Antibody design against ThiS from Flexivirga

The target was ThiS from Flexivirga, a small sulfur carrier protein of thiamine biosynthesis. Its site spanned several strands and adjoining loops, mixing charged and hydrophobic side chains.

Target sequence: MHEVTVRYWAAAQAAAGTHEERLTAADLGQLRDAALHAHPGLESVLRMSSFLLDGRRVDGSAALPADSIVEVLPPFAGG

Starting antibody Fv: VH: QVQLQQPGAELVKPGASVKLSCKASGYTSDIEIIHWVKQRPGHGLEWIGEILIQLDDANYNEKIQKKATLTADKSSSTAFMQLSSLTSEDSAVYYCARLDEETGNIVWGAGTTVTVSS VL: DILLTQSPAILSVSPGERVSFSCRASQSVGRQLHWYQQRTNGSPRLLIKYKSELASGIPSRFSGSGSGTDFTLSINSVESEDIANYYCQQDRSILRTFGSGTKLEIK

A model of the two together, with the target as the first chain:
Amino acid sequence: MHEVTVRYWAAAQAAAGTHEERLTAADLGQLRDAALHAHPGLESVLRMSSFLLDGRRVDGSAALPADSIVEVLPPFAGG
Amino acid sequence: QVQLQQPGAELVKPGASVKLSCKASGYTSDIEIIHWVKQRPGHGLEWIGEILIQLDDANYNEKIQKKATLTADKSSSTAFMQLSSLTSEDSAVYYCARLDEETGNIVWGAGTTVTVSS
Amino acid sequence: DILLTQSPAILSVSPGERVSFSCRASQSVGRQLHWYQQRTNGSPRLLIKYKSELASGIPSRFSGSGSGTDFTLSINSVESEDIANYYCQQDRSILRTFGSGTKLEIK
């Protein structure tokens, strides 16, 4: 079972309505799909967000180890 | 090499407030998550909260009385923690620690010793 | 919150001996268990992350193991510079917690 912990910052936290939750996902693509399915309001935020996997910046559809932590970082204002 | 700069000591009176700073230098990043940790003399470590500097967004330890307000100034890569309504129980060393998003490691500052004394 | 219980509170060993530090979590933290060293008058220093991964710059005499709720930090040949307090820490929950610590004494 590939359960991971997702932590939402700023606008992502507001759209998800929670700071963290567990989701089933084996890669970042599956994680985006699971989060969007659970929280449809995340659609635009997730598309623009950066991700950390266990504290490291990741891109694309990176594989997610079981019990890892993914942090969702919305784009920075004023960029 | 990243360095976290914290003032060494603060002497304050009971009931006052103090604002502690934590400035990152040596490495520039567009993702700066700073943690704050309290250590009373002869005691272990207690997590206070975390702040993402670029979004000025913080999470706090919900299991302890809120004494701290975390803020940030992204133009100077500086995180702040304001401690309010100080009592002797707030006398401690306060550390900041930064996530290094390239390695996933945590780098610690030297800490600020806060002494609350009449 | 997730309680981390460290035992024993004090370990006293001779230089060159192997020593192990125990950390037990009140509920599973998966692999989200980390170890810190803190020397007298020093700041904490990350030793082991994710139960067994050696942090950058840490000597290979340090190692970590365990699973779920039971974790061990080991030093295979203690040196005088290892005199310190050792703390486990979990971040499985957004509410991070530290163990109470184990003090390592030499002789």

Binder residues are marked heavy or light and numbered sequentially along each chain; all others belong to the target. Every structure and effect on binding was computed from a predicted interface, and none was measured.

Round 1 made heavy L99→Y + light S93→R. The leucine had rested against G55, and the serine's backbone had hydrogen-bonded to R7. The pair was flagged as probably far looser than the start. The variant could not be placed reliably, though a tyrosine may have been too bulky beside G55.

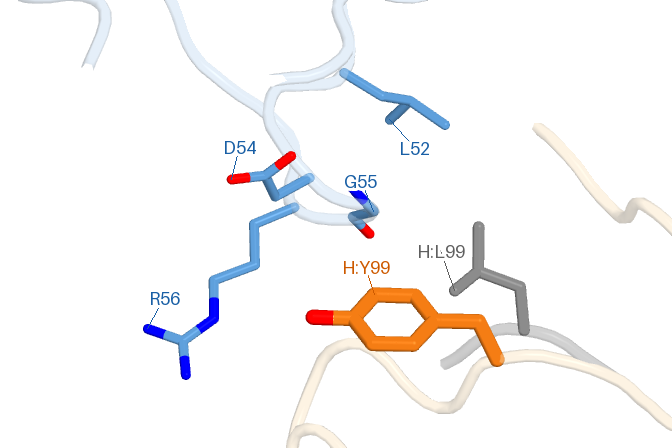
Heavy L99→Y overlaid on the earlier pose near D54, G55 and R56, with the old side chain gray, the new one orange and target residues blue. Throughout, dashed lines are the polar contacts of just the one model drawn; the discussion ignores those that don't recur across predictions.

Round 2 tried heavy D57→Y + heavy E101→Y + light I94→E, replacing residues that had contacted W9 and A10, R57, and E20, respectively. The modelled binder gripped much less firmly. Heavy Y57 traded a hydrogen bond to A10's backbone for one to Q13, heavy Y101 lay against G55, and light E94 bonded to H19. Light-chain hydrogen bonds to D54 disappeared, which may have contributed.

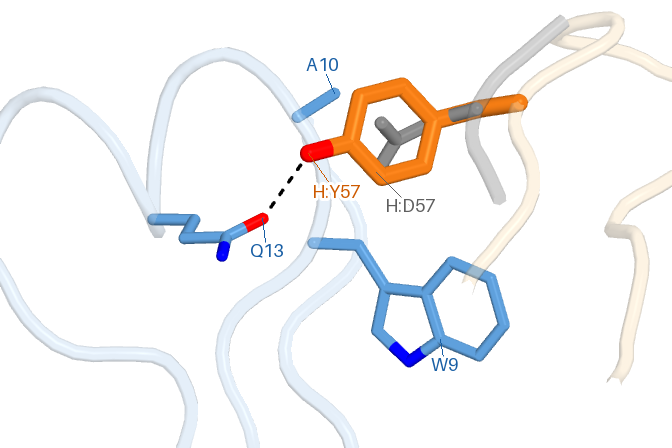
Heavy D57→Y with W9, A10 and Q13.

Round 3 combined heavy N59→L + heavy G104→D + light G30→T. The asparagine had hydrogen-bonded to H19, while the glycines had grazed D54 to R56 and D67, respectively. Of the two designs, the start was predicted to be much the better binder. No dependable pose emerged, but leucine could not have kept the H19 bond.

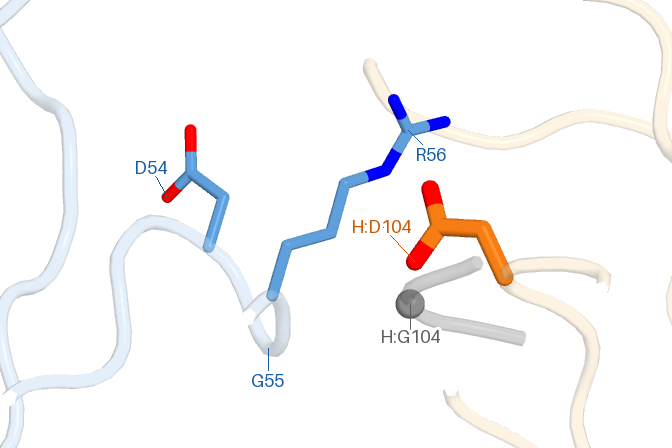
Heavy G104→D overlaid on the earlier pose near D54, G55 and R56.

Round 4 made light R31→N + light Q32→N. The arginine had formed a salt bridge with D54, and the glutamine had reached D54, D67 and I69. According to the model, binding decreased sharply. The pose was uncertain, though short, neutral side chains plausibly served this acidic patch poorly.

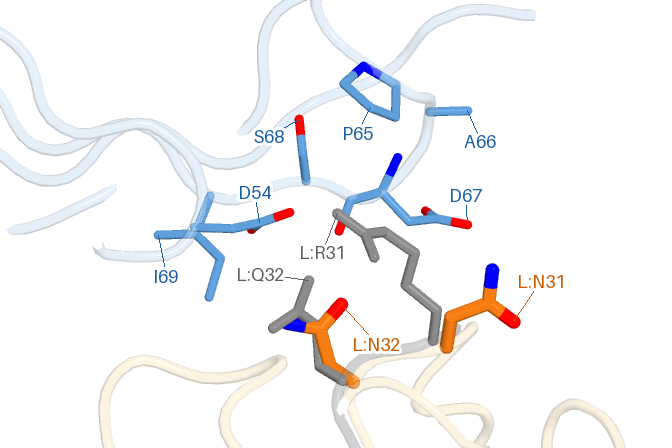
Light R31→N + light Q32→N overlaid on the earlier pose near D54, D67 and I69.

Round 5 tried light G30→V + light S93→Y, at positions that had brushed D67 and bonded to R7 through the backbone. The bottom line was much poorer predicted binding. Without a trustworthy pose, the cause remained unclear.

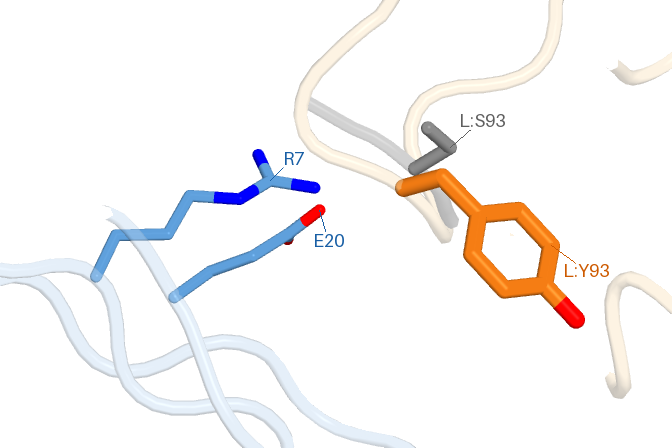
Light S93→Y overlaid on the earlier pose near R7 and E20.

Round 6 made heavy T103→D + heavy G104→R. The threonine's backbone had bonded to R56, and the glycine had skirted D54 to R56. The computed verdict was greatly reduced binding, with no settled pose. Both charges had now fared badly at heavy 104, hinting that this loop needed glycine, although neither was tested alone.

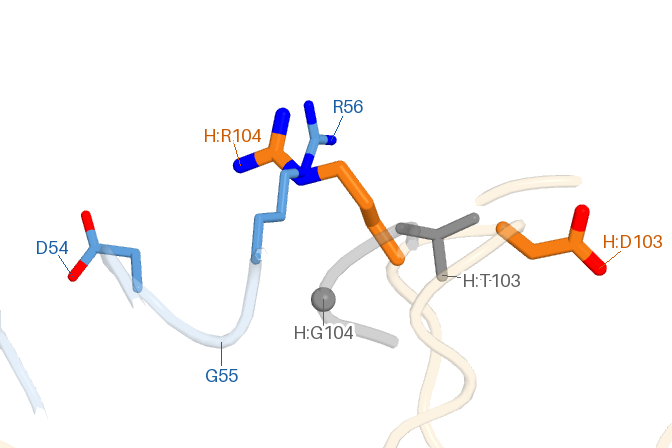
Heavy T103→D + heavy G104→R overlaid on the earlier pose near D54, G55 and R56.

Round 7 combined heavy D57→L + light R92→F + light I94→F. The aspartate had contacted W9 and A10, and the light residues had made backbone bonds to R7 and E20. The set was flagged as probably far looser than the start. The phenylalanines kept those bonds and met R22 and H19, but heavy-chain hydrogen bonds to A10, H19 and R57 vanished. Added hydrophobic contact apparently did not compensate.

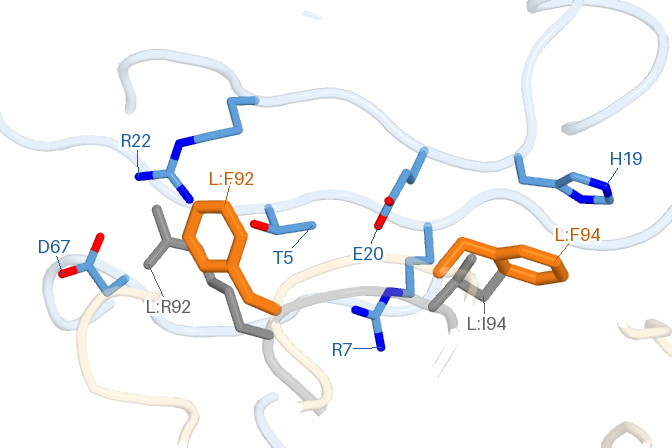
Light R92→F + light I94→F with R7, H19, E20 and R22.

Round 8 made heavy L99→E + light S93→R, again at the G55 and R7 contacts. The modelled binder gripped about as firmly as the start, which stayed the best design so far. Heavy E99 only skimmed D54 and G55, and light R93 kept the backbone bond. Since round 1 differed only at heavy 99, its loss pointed to the tyrosine.

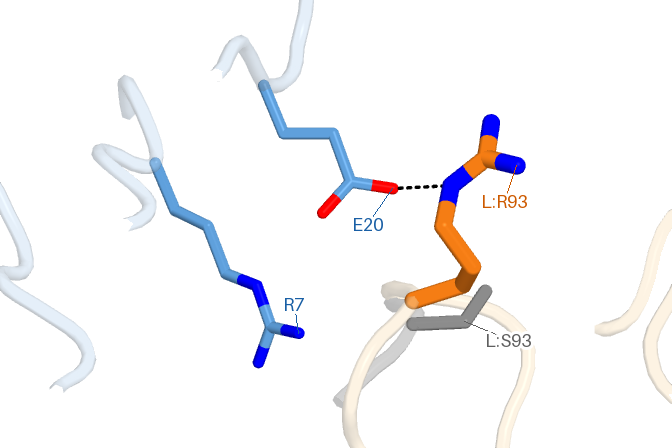
Light S93→R with R7 and E20.

Round 9 tried light Y50→Q + light S93→Y. Light Y50 had leaned on D54 and bonded to its backbone, while the serine's backbone had held R7. Of the two designs, the start was predicted to bind far better. The variant had no reliable placement. It shared light Y93 with round 5, making that residue a suspect.

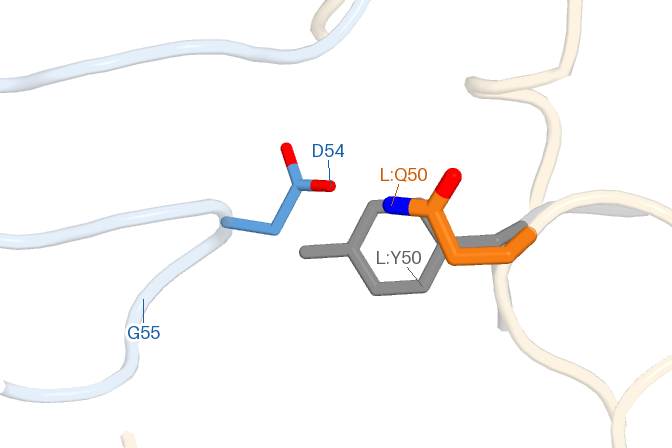
Light Y50→Q overlaid on the earlier pose near D54 and G55.

Round 10 made heavy L52→V + heavy N59→D. The leucine had nestled against W9 and F76, and the asparagine had bonded to H19. According to the model, binding fell steeply. The pose was doubtful, but valine may have been too short for the aromatic patch.

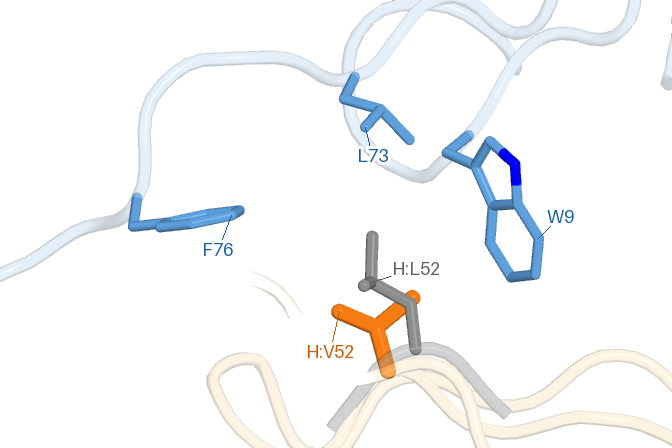
Heavy L52→V overlaid on the earlier pose near W9, L73 and F76.

Round 11 combined heavy L99→V + heavy E101→N + light Q32→R. The old residues had touched G55, R57's backbone, and D54, D67 and I69, respectively. The bottom line was improved predicted binding, and all three were carried forward as the best design so far. Heavy V99 stayed against G55, and heavy N101 bonded to its backbone. Light R32 formed a salt bridge with D54 while retaining D67 and I69. More positive charge at this acidic patch was a plausible reason, though no mutation was isolated.

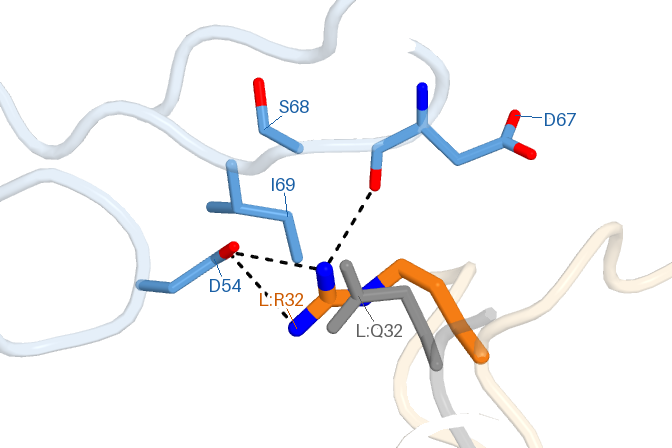
Light Q32→R with D54, D67, S68 and I69.

Round 12 tried light G30→Y + light S93→W, where glycine had grazed D67 and serine's backbone had bonded to R7. The computed verdict was essentially unchanged binding, and neither was kept. Light Y30 lay against R22 and D67, and light W93 preserved the backbone bond. Bulk alone therefore seemed not to explain earlier losses involving these positions.

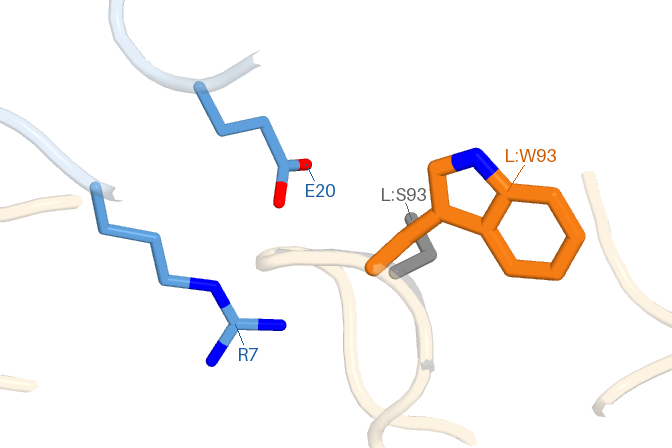
Light S93→W with R7 and E20.

Round 13 made heavy V99→L + light S93→R, at the contacts with G55 and R7. The pair was flagged as probably tighter than the best design so far, and both were carried forward. The restored leucine still met G55, while light R93 added a salt bridge with E20. That bridge, absent in round 8, may have helped, as may new heavy-chain contacts with W9, L73 and F76.

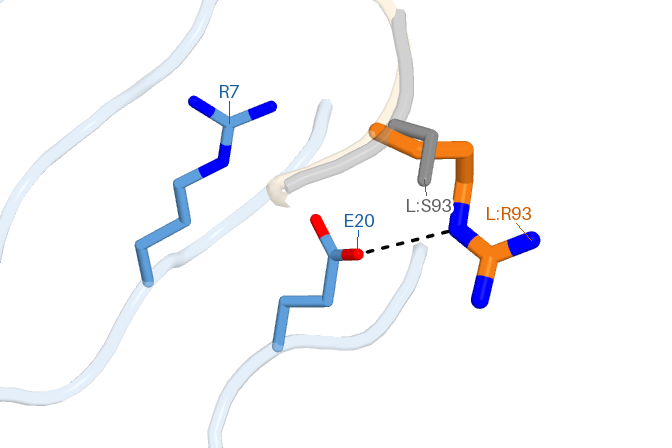
Light S93→R with R7 and E20.

Round 14 combined heavy N101→Q + light R92→E + light R93→S. The asparagine had sat loosely near G55 and R56. Both arginines had made backbone bonds to R7, with light R92 against R22 and light R93 paired with E20. The modelled binder gripped much less firmly than the best design so far. Heavy Q101 bonded to G55's backbone, and light E92 bridged to R22 but lay near acidic D67. Losing the E20 bridge and backbone bonds at light 92 and 94 probably outweighed those gains.

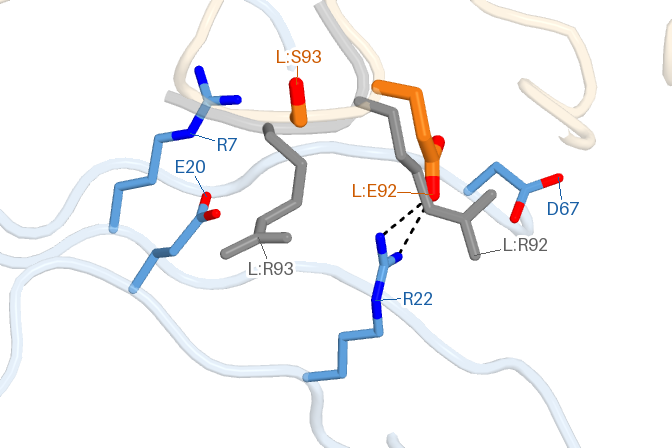
Light R92→E + light R93→S with R7, E20, R22 and D67.

Round 15 tried heavy D30→W + heavy N101→Y. The aspartate had formed a salt bridge with R57, and the asparagine had brushed G55 and R56. Neither the variant nor the best design so far was predicted to bind appreciably better, so nothing was kept. Heavy W30 spread over S50, L52, R57, L73 and F76, perhaps offsetting the lost bridge, while heavy Y101 hardly reached G55.

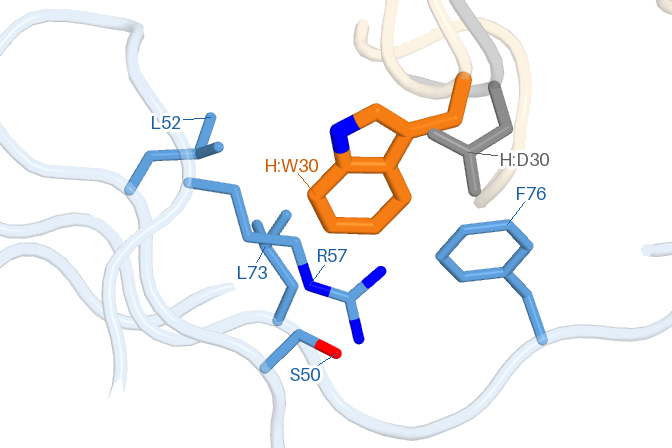
Heavy D30→W with S50, L52, R57, L73 and F76.

Round 16 made heavy N59→F + light I94→E. The asparagine had bonded to H19, and the isoleucine had lain against R7, H19 and E20. According to the model, binding decreased relative to the best design so far. Heavy F59 touched H19 without a hydrogen bond, light E94 sat near the like-charged E20, and light R31 lost its bridge to D54. Any of these could have contributed.

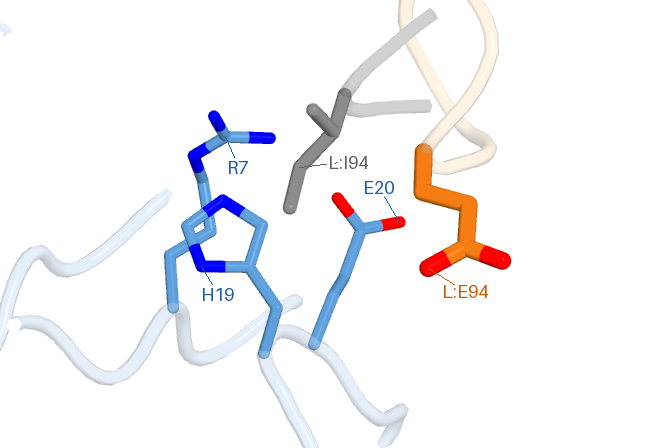
Light I94→E with R7, H19 and E20.

The best design overall came from round 13 and differed from the start by heavy E101→N + light Q32→R + light S93→R. It had a confidently modelled interface and was predicted to bind far better than the start.

Final sequence: VH: QVQLQQPGAELVKPGASVKLSCKASGYTSDIEIIHWVKQRPGHGLEWIGEILIQLDDANYNEKIQKKATLTADKSSSTAFMQLSSLTSEDSAVYYCARLDNETGNIVWGAGTTVTVSS VL: DILLTQSPAILSVSPGERVSFSCRASQSVGRRLHWYQQRTNGSPRLLIKYKSELASGIPSRFSGSGSGTDFTLSINSVESEDIANYYCQQDRRILRTFGSGTKLEIK

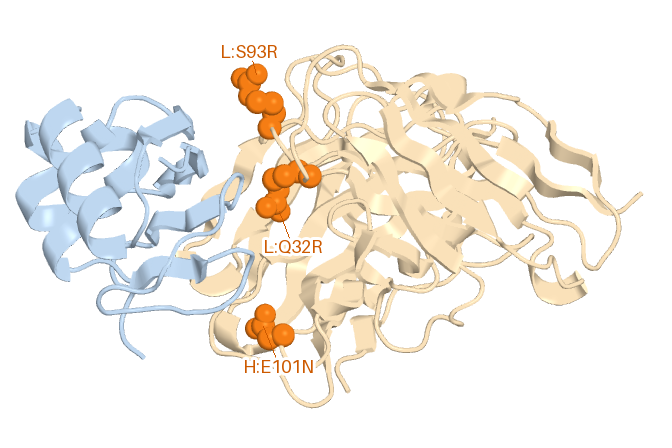
The final complex, with the target pale blue, the binder pale orange and side chains differing from the start as orange spheres.

The predictions favored positive charge facing the target's acidic residues, with arginines at light 31 and 32 for D54 and at light 93 for E20. They also favored preserving backbone bonds from light 91 to 94 to R7 and E20. Aliphatic side chains at heavy 31, 52 and 55 covered the hydrophobic patch of W9, L73 and F76, while heavy D57 and heavy N59 supplied hydrogen bonds to A10 and H19. Leucine suited heavy 99, beside G55.

The clearest thing to avoid was tyrosine at heavy 99. Replacing heavy D57, N59 or G104, or light I94, always accompanied weaker predicted binding, as did tyrosine at light 93, though only in combination with other mutations. Designs that added aromatic contact brought no predicted gain.